Scientist: We have a nanobody aimed at a bacterial winged helix DNA-binding domain-containing protein.

The target sequence: MKALDGLDPVFEHRARLAIAVLLARHGEISFARFKQQLELTDGNLGAQLRKLEDAGCIALRRDFVERKPVTWYTLTSAGRKALDRHLQALQAVIATAAG

The starting nanobody: QVQLQESGGGLVQAGGSLRLSCAAAGRTSSTLSMGWFRQAPGKEREFVGTMLLLTGSTYYADSVKGRFIISRDNAKNTVYLQMNSLKPEDTAVYYCAASELYTPRNFAGAYWGQGTQVTVSS

This is the structural model for those sequences.
């Protein structure tokens, strides 16, 4: 099934897919905002963000807002391309199931 | 359930520029791509370009690549086609399409506008 060839292991974990989709929709998202939108522990969220960063799919910057540290995340150009490929592959899998 | 309204067509001299708009209304929440097609007299409707709406990534036909630019206004559900360095062979009716598929070229089952005429004189 050629549709499976377009699936990217980095996005096969549902949390990493969700993080990437949220970043595509909203641009830049803080760690705290991810916590609000995903039911993950801080450790698990941090681990998934680290895996996306290690894969080159996201970038972070550290900042201070009202004297509190904030980490902001964005998709890289490579992350956007990988997400597009993955989502197109999922669409192709759906098309295969439909006949 | 999605209504599309193209605007911005007209007459322009070769080498000129024109900007088309496509406003989407109705139940737009399931729209995943928007694109532009064109049809010249006596020819089949041909692909011009598309935008995958989640990421904003754009794809173009070879004949327009580098001259045409698709952009959008996130606040207004509007997609634009900036056409630069126009040639007489760009003369056509231009159609906007909205698709529920996340793919740059498959617009089966898409919603279509009525089209806007672009005429490029030499």
């Amino acid at each position: 099934m050629k549709a499976l060839d377009g699936l990217d292991p980095v996005f096969e974990h549902r949390a990493r897919l969700a993080i990437a989709v949220l970043l595509a929709r909203h641009g830049e998202i803080s760690f705290a905002r991810f916590k609000q939108q995903l039911e993950l522990t801080d450790g698990n969220l941090g681990a998934q963000l680290r895996k996306l960063e290690d894969a080159g799919c996201i970038a972070l910057r550290r900042d201070f807002v009202e004297r509190k540290p904030v980490t902001w995340y964005t998709l890289t150009s490579a992350g956007r391309k990988a997400l597009d490929r993955h989502l197109q592959a999922l669409q192709a899998v759906i098309a295969t199931a439909a006949g | 359930q999605v209504q599309l309204q193209e605007s911005g067509g007209g007459l322009v001299q070769a080498g000129g520029s024109l900007r088309l708009s496509c406003a989407a209304a109705g139940r737009t929440s399931s729209t995943l791509s928007m694109g532009w097609f064109r049809q010249a007299p006596g020819k089949e409707r041909e692909f011009v370009g598309t935008m995958l709406l989640l990421t904003g990534s754009t794809y173009y036909a070879d004949s327009v690549k580098g001259r045409f630019i698709i952009s959008r206004d996130n606040a207004k559900n509007t997609v634009y086609l900036q056409m630069n360095s126009l040639k007489p062979e760009d003369t056509a009716v231009y159609y906007c399409a909205a698709s529920e598929l996340y793919t740059p070229r498959n617009f089966a089952g898409a919603y279509w506008g009525q089209g806007t005429q672009v005429t490029v004189s030499s």

Numbering runs sequentially along each chain, not by an antibody scheme. How does this binder sit?

Colleague: The structures are predicted, and every verdict on binding is computed from their interfaces, not measured. The binder meets a helical face of the target. In CDR2, L52 rests against target D84, and L54 against target V21, A24 and R25. Binder T55 and S57 hydrogen-bond to D84, and the T55 backbone bonds to target R80. In CDR3, L101 lies against target Q91, while Y102 bonds to D84 and covers target L87.

Scientist: The first round mutates the binder with L54F and Y102K. Where does that land relative to the start?

Colleague: Far below it in predicted binding, with no reliable pose. Phenylalanine adds bulk by target V21, A24 and R25, while lysine removes the ring and hydroxyl that meet L87 and D84. Either could be responsible. The starting design stays.

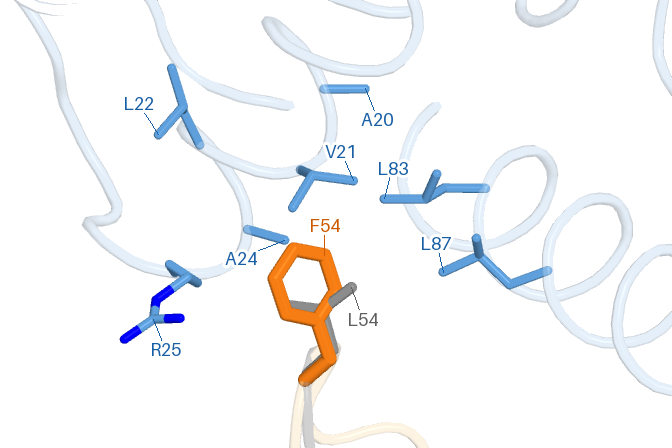
L54F overlaid on the earlier pose near target V21, A24 and R25, with the old side chain gray, the new one orange and target residues blue. Dashes in these pictures mark polar contacts in a single prediction; the text goes by what most predictions agree on, which may be fewer bonds.

Scientist: Say whether E100T with T103V raises predicted binding.

Colleague: It does, and both carry forward. In CDR3, E100 grazed target Q91 and T100 has no stable contact, while V103 brushes Q91 where T103 had none. Shedding a negative charge and a hydroxyl may help, but these faint contacts don't explain the gain.

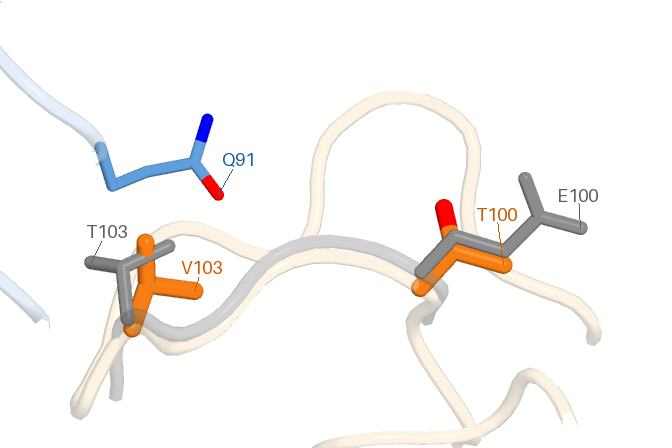
E100T and T103V beside target Q91.

Scientist: Tell me whether M34V with L54I leaves binding better or worse than the best design so far.

Colleague: Better, in the prediction, so both are kept. Position 34, in CDR1, has no steady contact either way. I54 trades leucine's contacts with target V21, A24 and R25 for hydrophobic packing on L87. Binder T55 gains target L83, and the T100 and Y102 backbones bond to target Q91 and Q88 respectively, though L101 loosens from Q91. Isoleucine's branching may seat the loop better, but M34V could contribute.

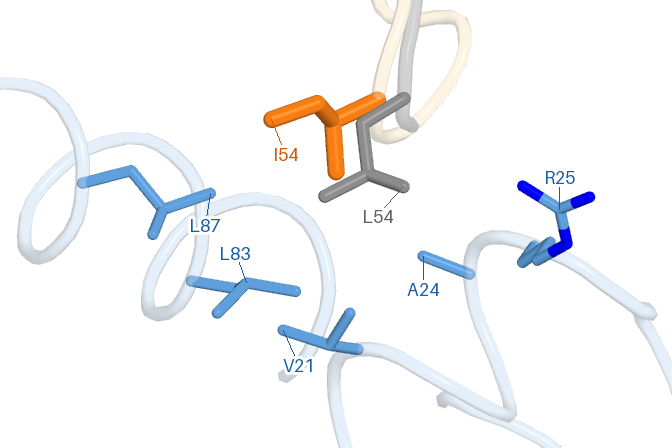
L54I among target V21, A24, R25, L83 and L87.

Scientist: Do I54T and Y102H together favour binding or disfavour it?

Colleague: They are predicted to disfavour it heavily, and no dependable pose emerges. Threonine puts a hydroxyl where isoleucine met greasy target L87, and histidine is shorter than the tyrosine that bonded to D84. Both are plausible costs, and neither is kept.

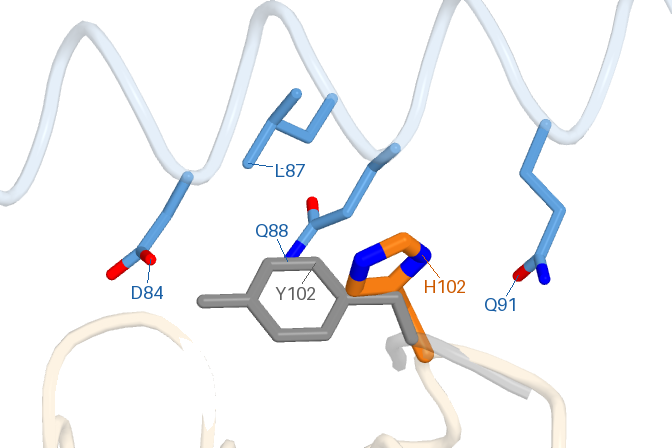
Y102H overlaid on the earlier pose near target D84, L87, Q88 and Q91.

Scientist: Does L32A show enhanced affinity over the best design so far?

Colleague: No, predicted affinity is diminished, so L32 stays. This CDR1 leucine only skimmed target Q91, and alanine loses that touch. So light a contact explains little; perhaps leucine also supports the neighbouring loops.

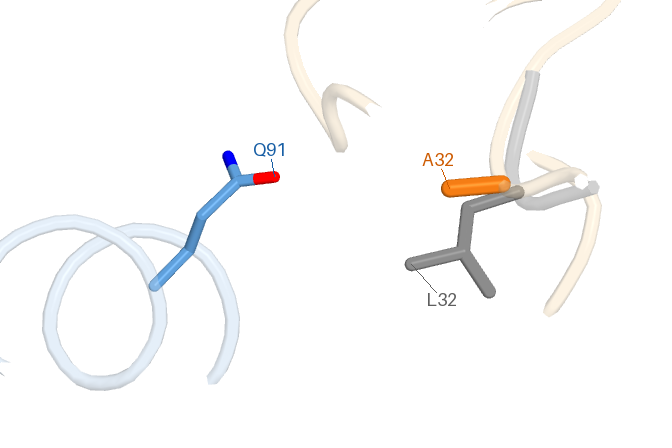
L32A near target Q91.

Scientist: Where does L101F with P104G land?

Colleague: Below the best design so far, by prediction, so both are dropped. F101 lies more fully against target Q91 than leucine did, and G104 grazes Q88 as proline did. Binder Y59 gains a bond to target D84, but T100 loses its backbone bond to Q91. Glycine may loosen CDR3, or the ring may displace it.

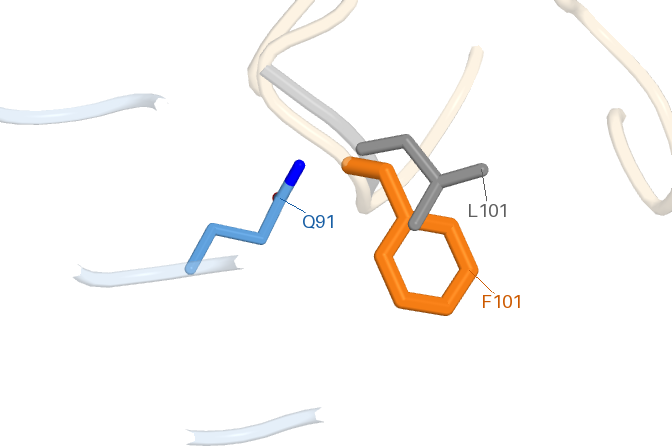
L101F beside target Q91.

Scientist: Say whether T55M raises binding.

Colleague: It doesn't; it lowers the prediction, and T55 stays. Methionine keeps the contacts with target R80, L83 and D84 and reaches A24, but lacks threonine's hydroxyl for bonding to D84. Binder Y59 gains bonds to D84 and Q88, while T100 and Y102 lose backbone bonds to Q91 and Q88. The extra reach apparently fails to repay those losses.

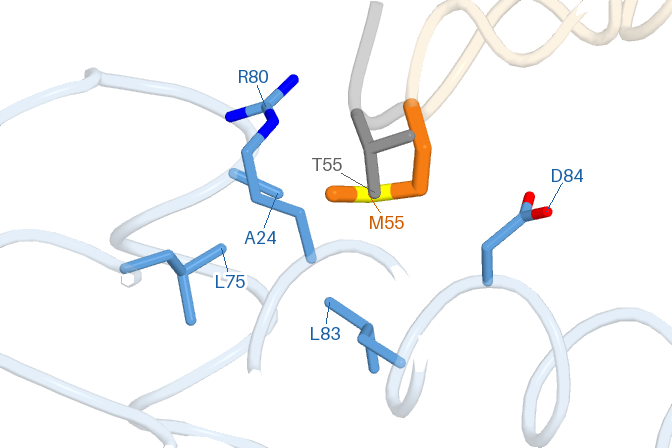
T55M among target A24, R80, L83 and D84.

Scientist: Tell me whether Y59F with Y102N leaves binding better or worse.

Colleague: Much worse, as modelled, with no trustworthy pose, so neither stays. Y59, in CDR2, only brushed target D84, whereas Y102 bonded to it and covered L87. Small, polar asparagine seems the likelier cause, though Y59F isn't tested alone.

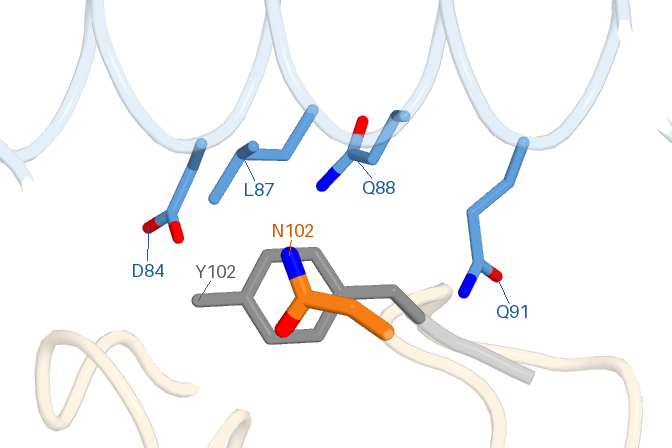
Y102N near target D84, L87, Q88 and Q91.

Scientist: Do L101Y and Y102A favour binding or disfavour it?

Colleague: They strongly disfavour it in the prediction, leaving the pose uncertain, and are discarded. Tyrosine replaces a leucine that lightly met target Q91, while alanine strips away the side chain serving D84 and L87. A tyrosine one position earlier seems to be no substitute.

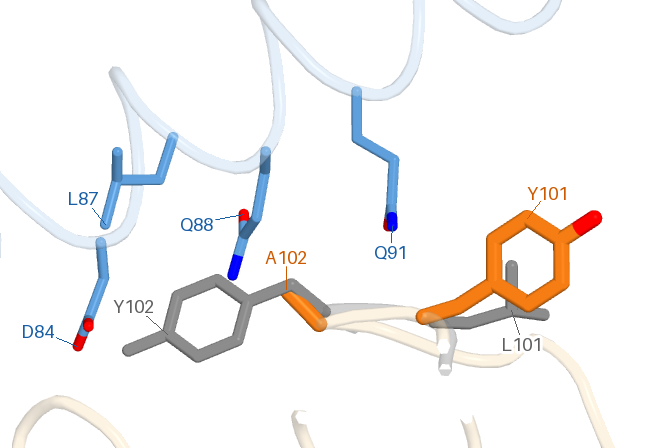
L101Y and Y102A overlaid on the earlier pose near target D84, L87, Q88 and Q91.

Scientist: Does P104T show enhanced affinity?

Colleague: Yes, predicted affinity is enhanced, and this becomes the best design so far. Proline merely grazed target Q88; threonine hydrogen-bonds to it. Binder Y59 also bonds to target D84 and L101 settles against Q91, though T100 loses its backbone bond there. Giving the glutamine a polar partner probably drives the gain.

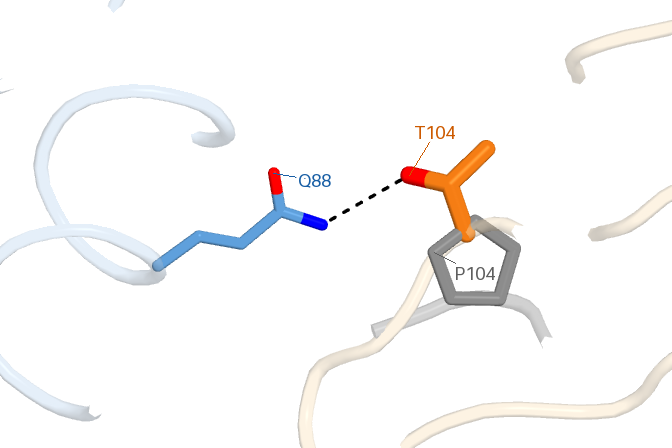
P104T beside target Q88.

Scientist: Where does L52F with I54V land against that design?

Colleague: Far below it in predicted binding, so both are rejected. F52 extends from target D84 to Q88, while the shorter V54 only skims A24 and L87. Binder Y102 now leans on Q88 but loses its backbone bond to it. Crowding at 52 or thinner packing at 54 could be responsible.

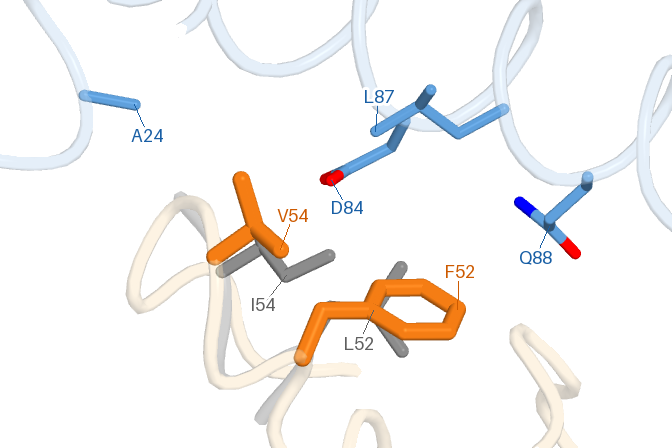
L52F and I54V near target A24, D84, L87 and Q88.

Scientist: Say whether I54L with T104A raises binding.

Colleague: It doesn't; predicted binding falls, and neither is kept. Leucine leaves target L87 for A24 and R25, and alanine gives up the hydrogen bond to Q88. Binder T55 also loses target L83, and Y102 loses its packing on D84 and its backbone bond to Q88. Both mutations remove contacts, so either may matter.

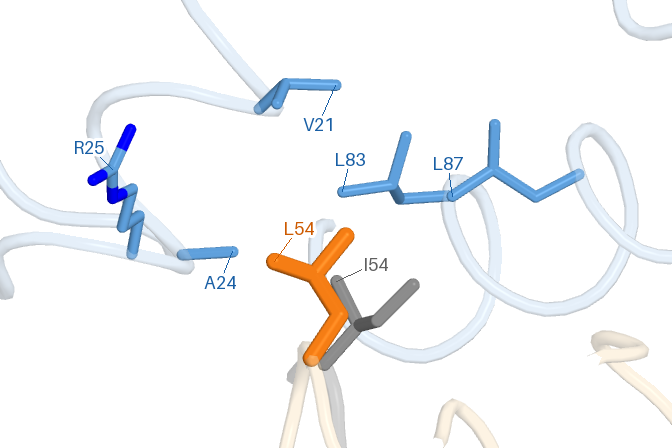
I54L among target V21, A24, R25, L83 and L87.

Scientist: Tell me whether V103T with T104P leaves binding better or worse.

Colleague: Worse, by prediction, so V103 and T104 remain. T103 still brushes target Q88 but loses valine's touch on Q91, and proline cannot bond to Q88. Binder T100 regains its Q91 bond as L101 loosens. This largely reverses what P104T brought, so the proline could account for the decline.

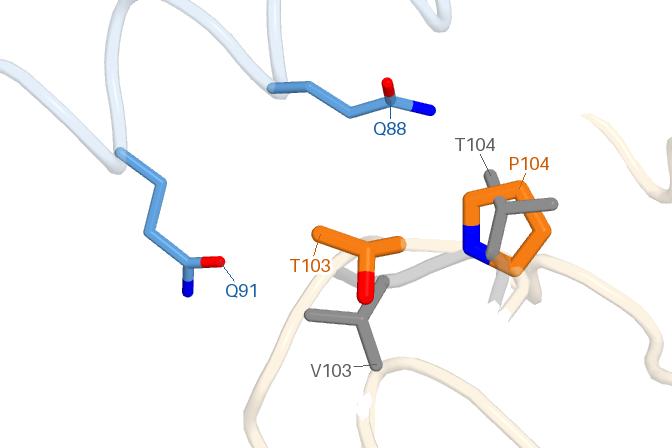
V103T and T104P near target Q88 and Q91.

Scientist: Does L52I favour binding or disfavour it?

Colleague: It is predicted to disfavour it sharply, with no reliable pose, so L52 stays. Leucine rested against target D84. Isoleucine is the same size but branches nearer the backbone, which suggests that shape matters here beyond hydrophobicity.

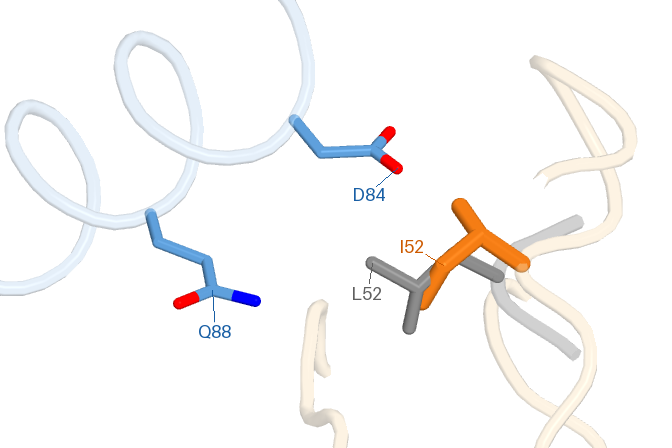
L52I near target D84 and Q88.

Scientist: Does T55W with Y59W show enhanced affinity?

Colleague: No, predicted affinity is greatly diminished, the pose is unresolved, and both are dropped. T55 fitted against target R80, L83 and D84, and Y59 lay against K81. Both bonded to D84. Two tryptophans remove those hydroxyls and probably crowd the site.

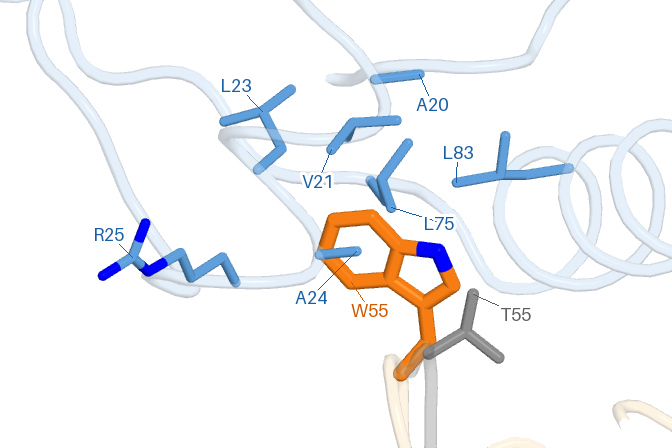
T55W overlaid on the earlier pose near target A20, V21, L23, A24 and L83.

Scientist: Where does Y102R land?

Colleague: Far below the best design so far in the prediction, with no dependable pose, so Y102 stays. Arginine could in principle pair with target D84, but tyrosine bonded to it while laying a ring on L87, with its backbone bonding to Q88 and Q91. Charge apparently cannot replace that fit.

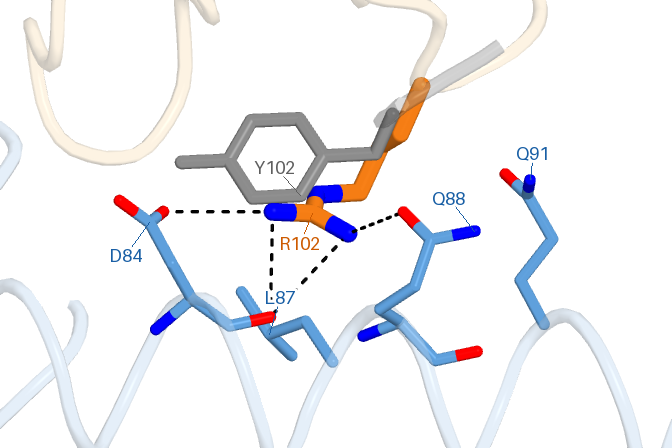
Y102R near target D84, L87, Q88 and Q91.

Scientist: Say whether T55R raises binding.

Colleague: It doesn't; predicted binding drops steeply, no convincing pose forms, and it isn't kept. Threonine nestled against target R80 and L83 while bonding to D84. Arginine is probably too long, and would bring positive charge close to R80.

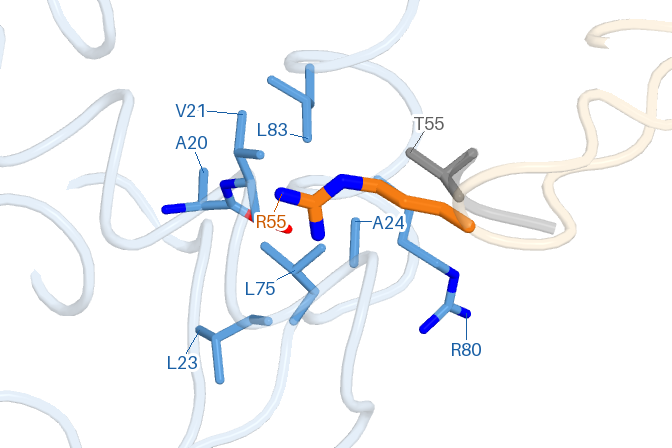
T55R overlaid on the earlier pose near target A24, L75, R80 and L83.

Scientist: Tell me whether T55Q leaves binding better or worse.

Colleague: Far worse, as computed, again without a reliable pose, so T55 remains. Glutamine is neutral and can hydrogen-bond, yet apparently cannot reproduce threonine's fit against target R80, L83 and D84. Every replacement tried here is larger, which points to a need for compactness.

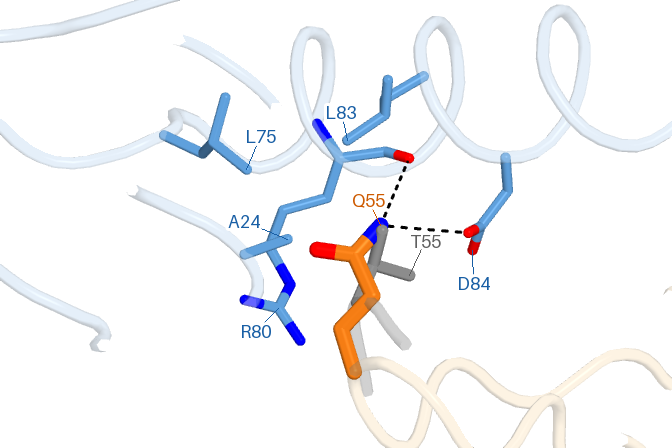
T55Q near target A24, R80, L83 and D84.

Scientist: Which design is best overall?

Colleague: The one carrying M34V, L54I, E100T, T103V and P104T. It has a confidently modelled interface and is predicted to bind far better than the start.

Its sequence: QVQLQESGGGLVQAGGSLRLSCAAAGRTSSTLSVGWFRQAPGKEREFVGTMLLITGSTYYADSVKGRFIISRDNAKNTVYLQMNSLKPEDTAVYYCAASTLYVTRNFAGAYWGQGTQVTVSS

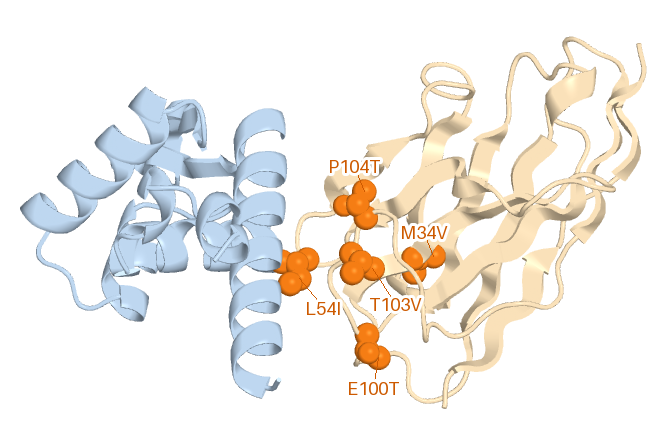
The final complex, target pale blue and binder pale orange, with side chains that differ from the start as orange spheres.

Scientist: So what does this target want from a binder?

Colleague: The predictions favour surrounding target D84 with neutral hydroxyls, from binder T55, S57, Y59 and Y102, with L52 resting against it. They favour hydrophobic cover for target L87, from I54 and the Y102 ring, and compact T55 against target R80 and L83. Further along the helix, threonine at 104 gives target Q88 a hydrogen-bond partner, the Y102 backbone bonds to Q88 and Q91, and L101 lies against Q91.

They disfavour replacing Y102, lengthening T55, swapping L52 for isoleucine or trimming L32 to alanine. Adding positive charge to meet D84 isn't rewarded, and neither is simply adding contacts. The case for V34, I54, T100 and V103 is less certain, because each arrives as half of a pair.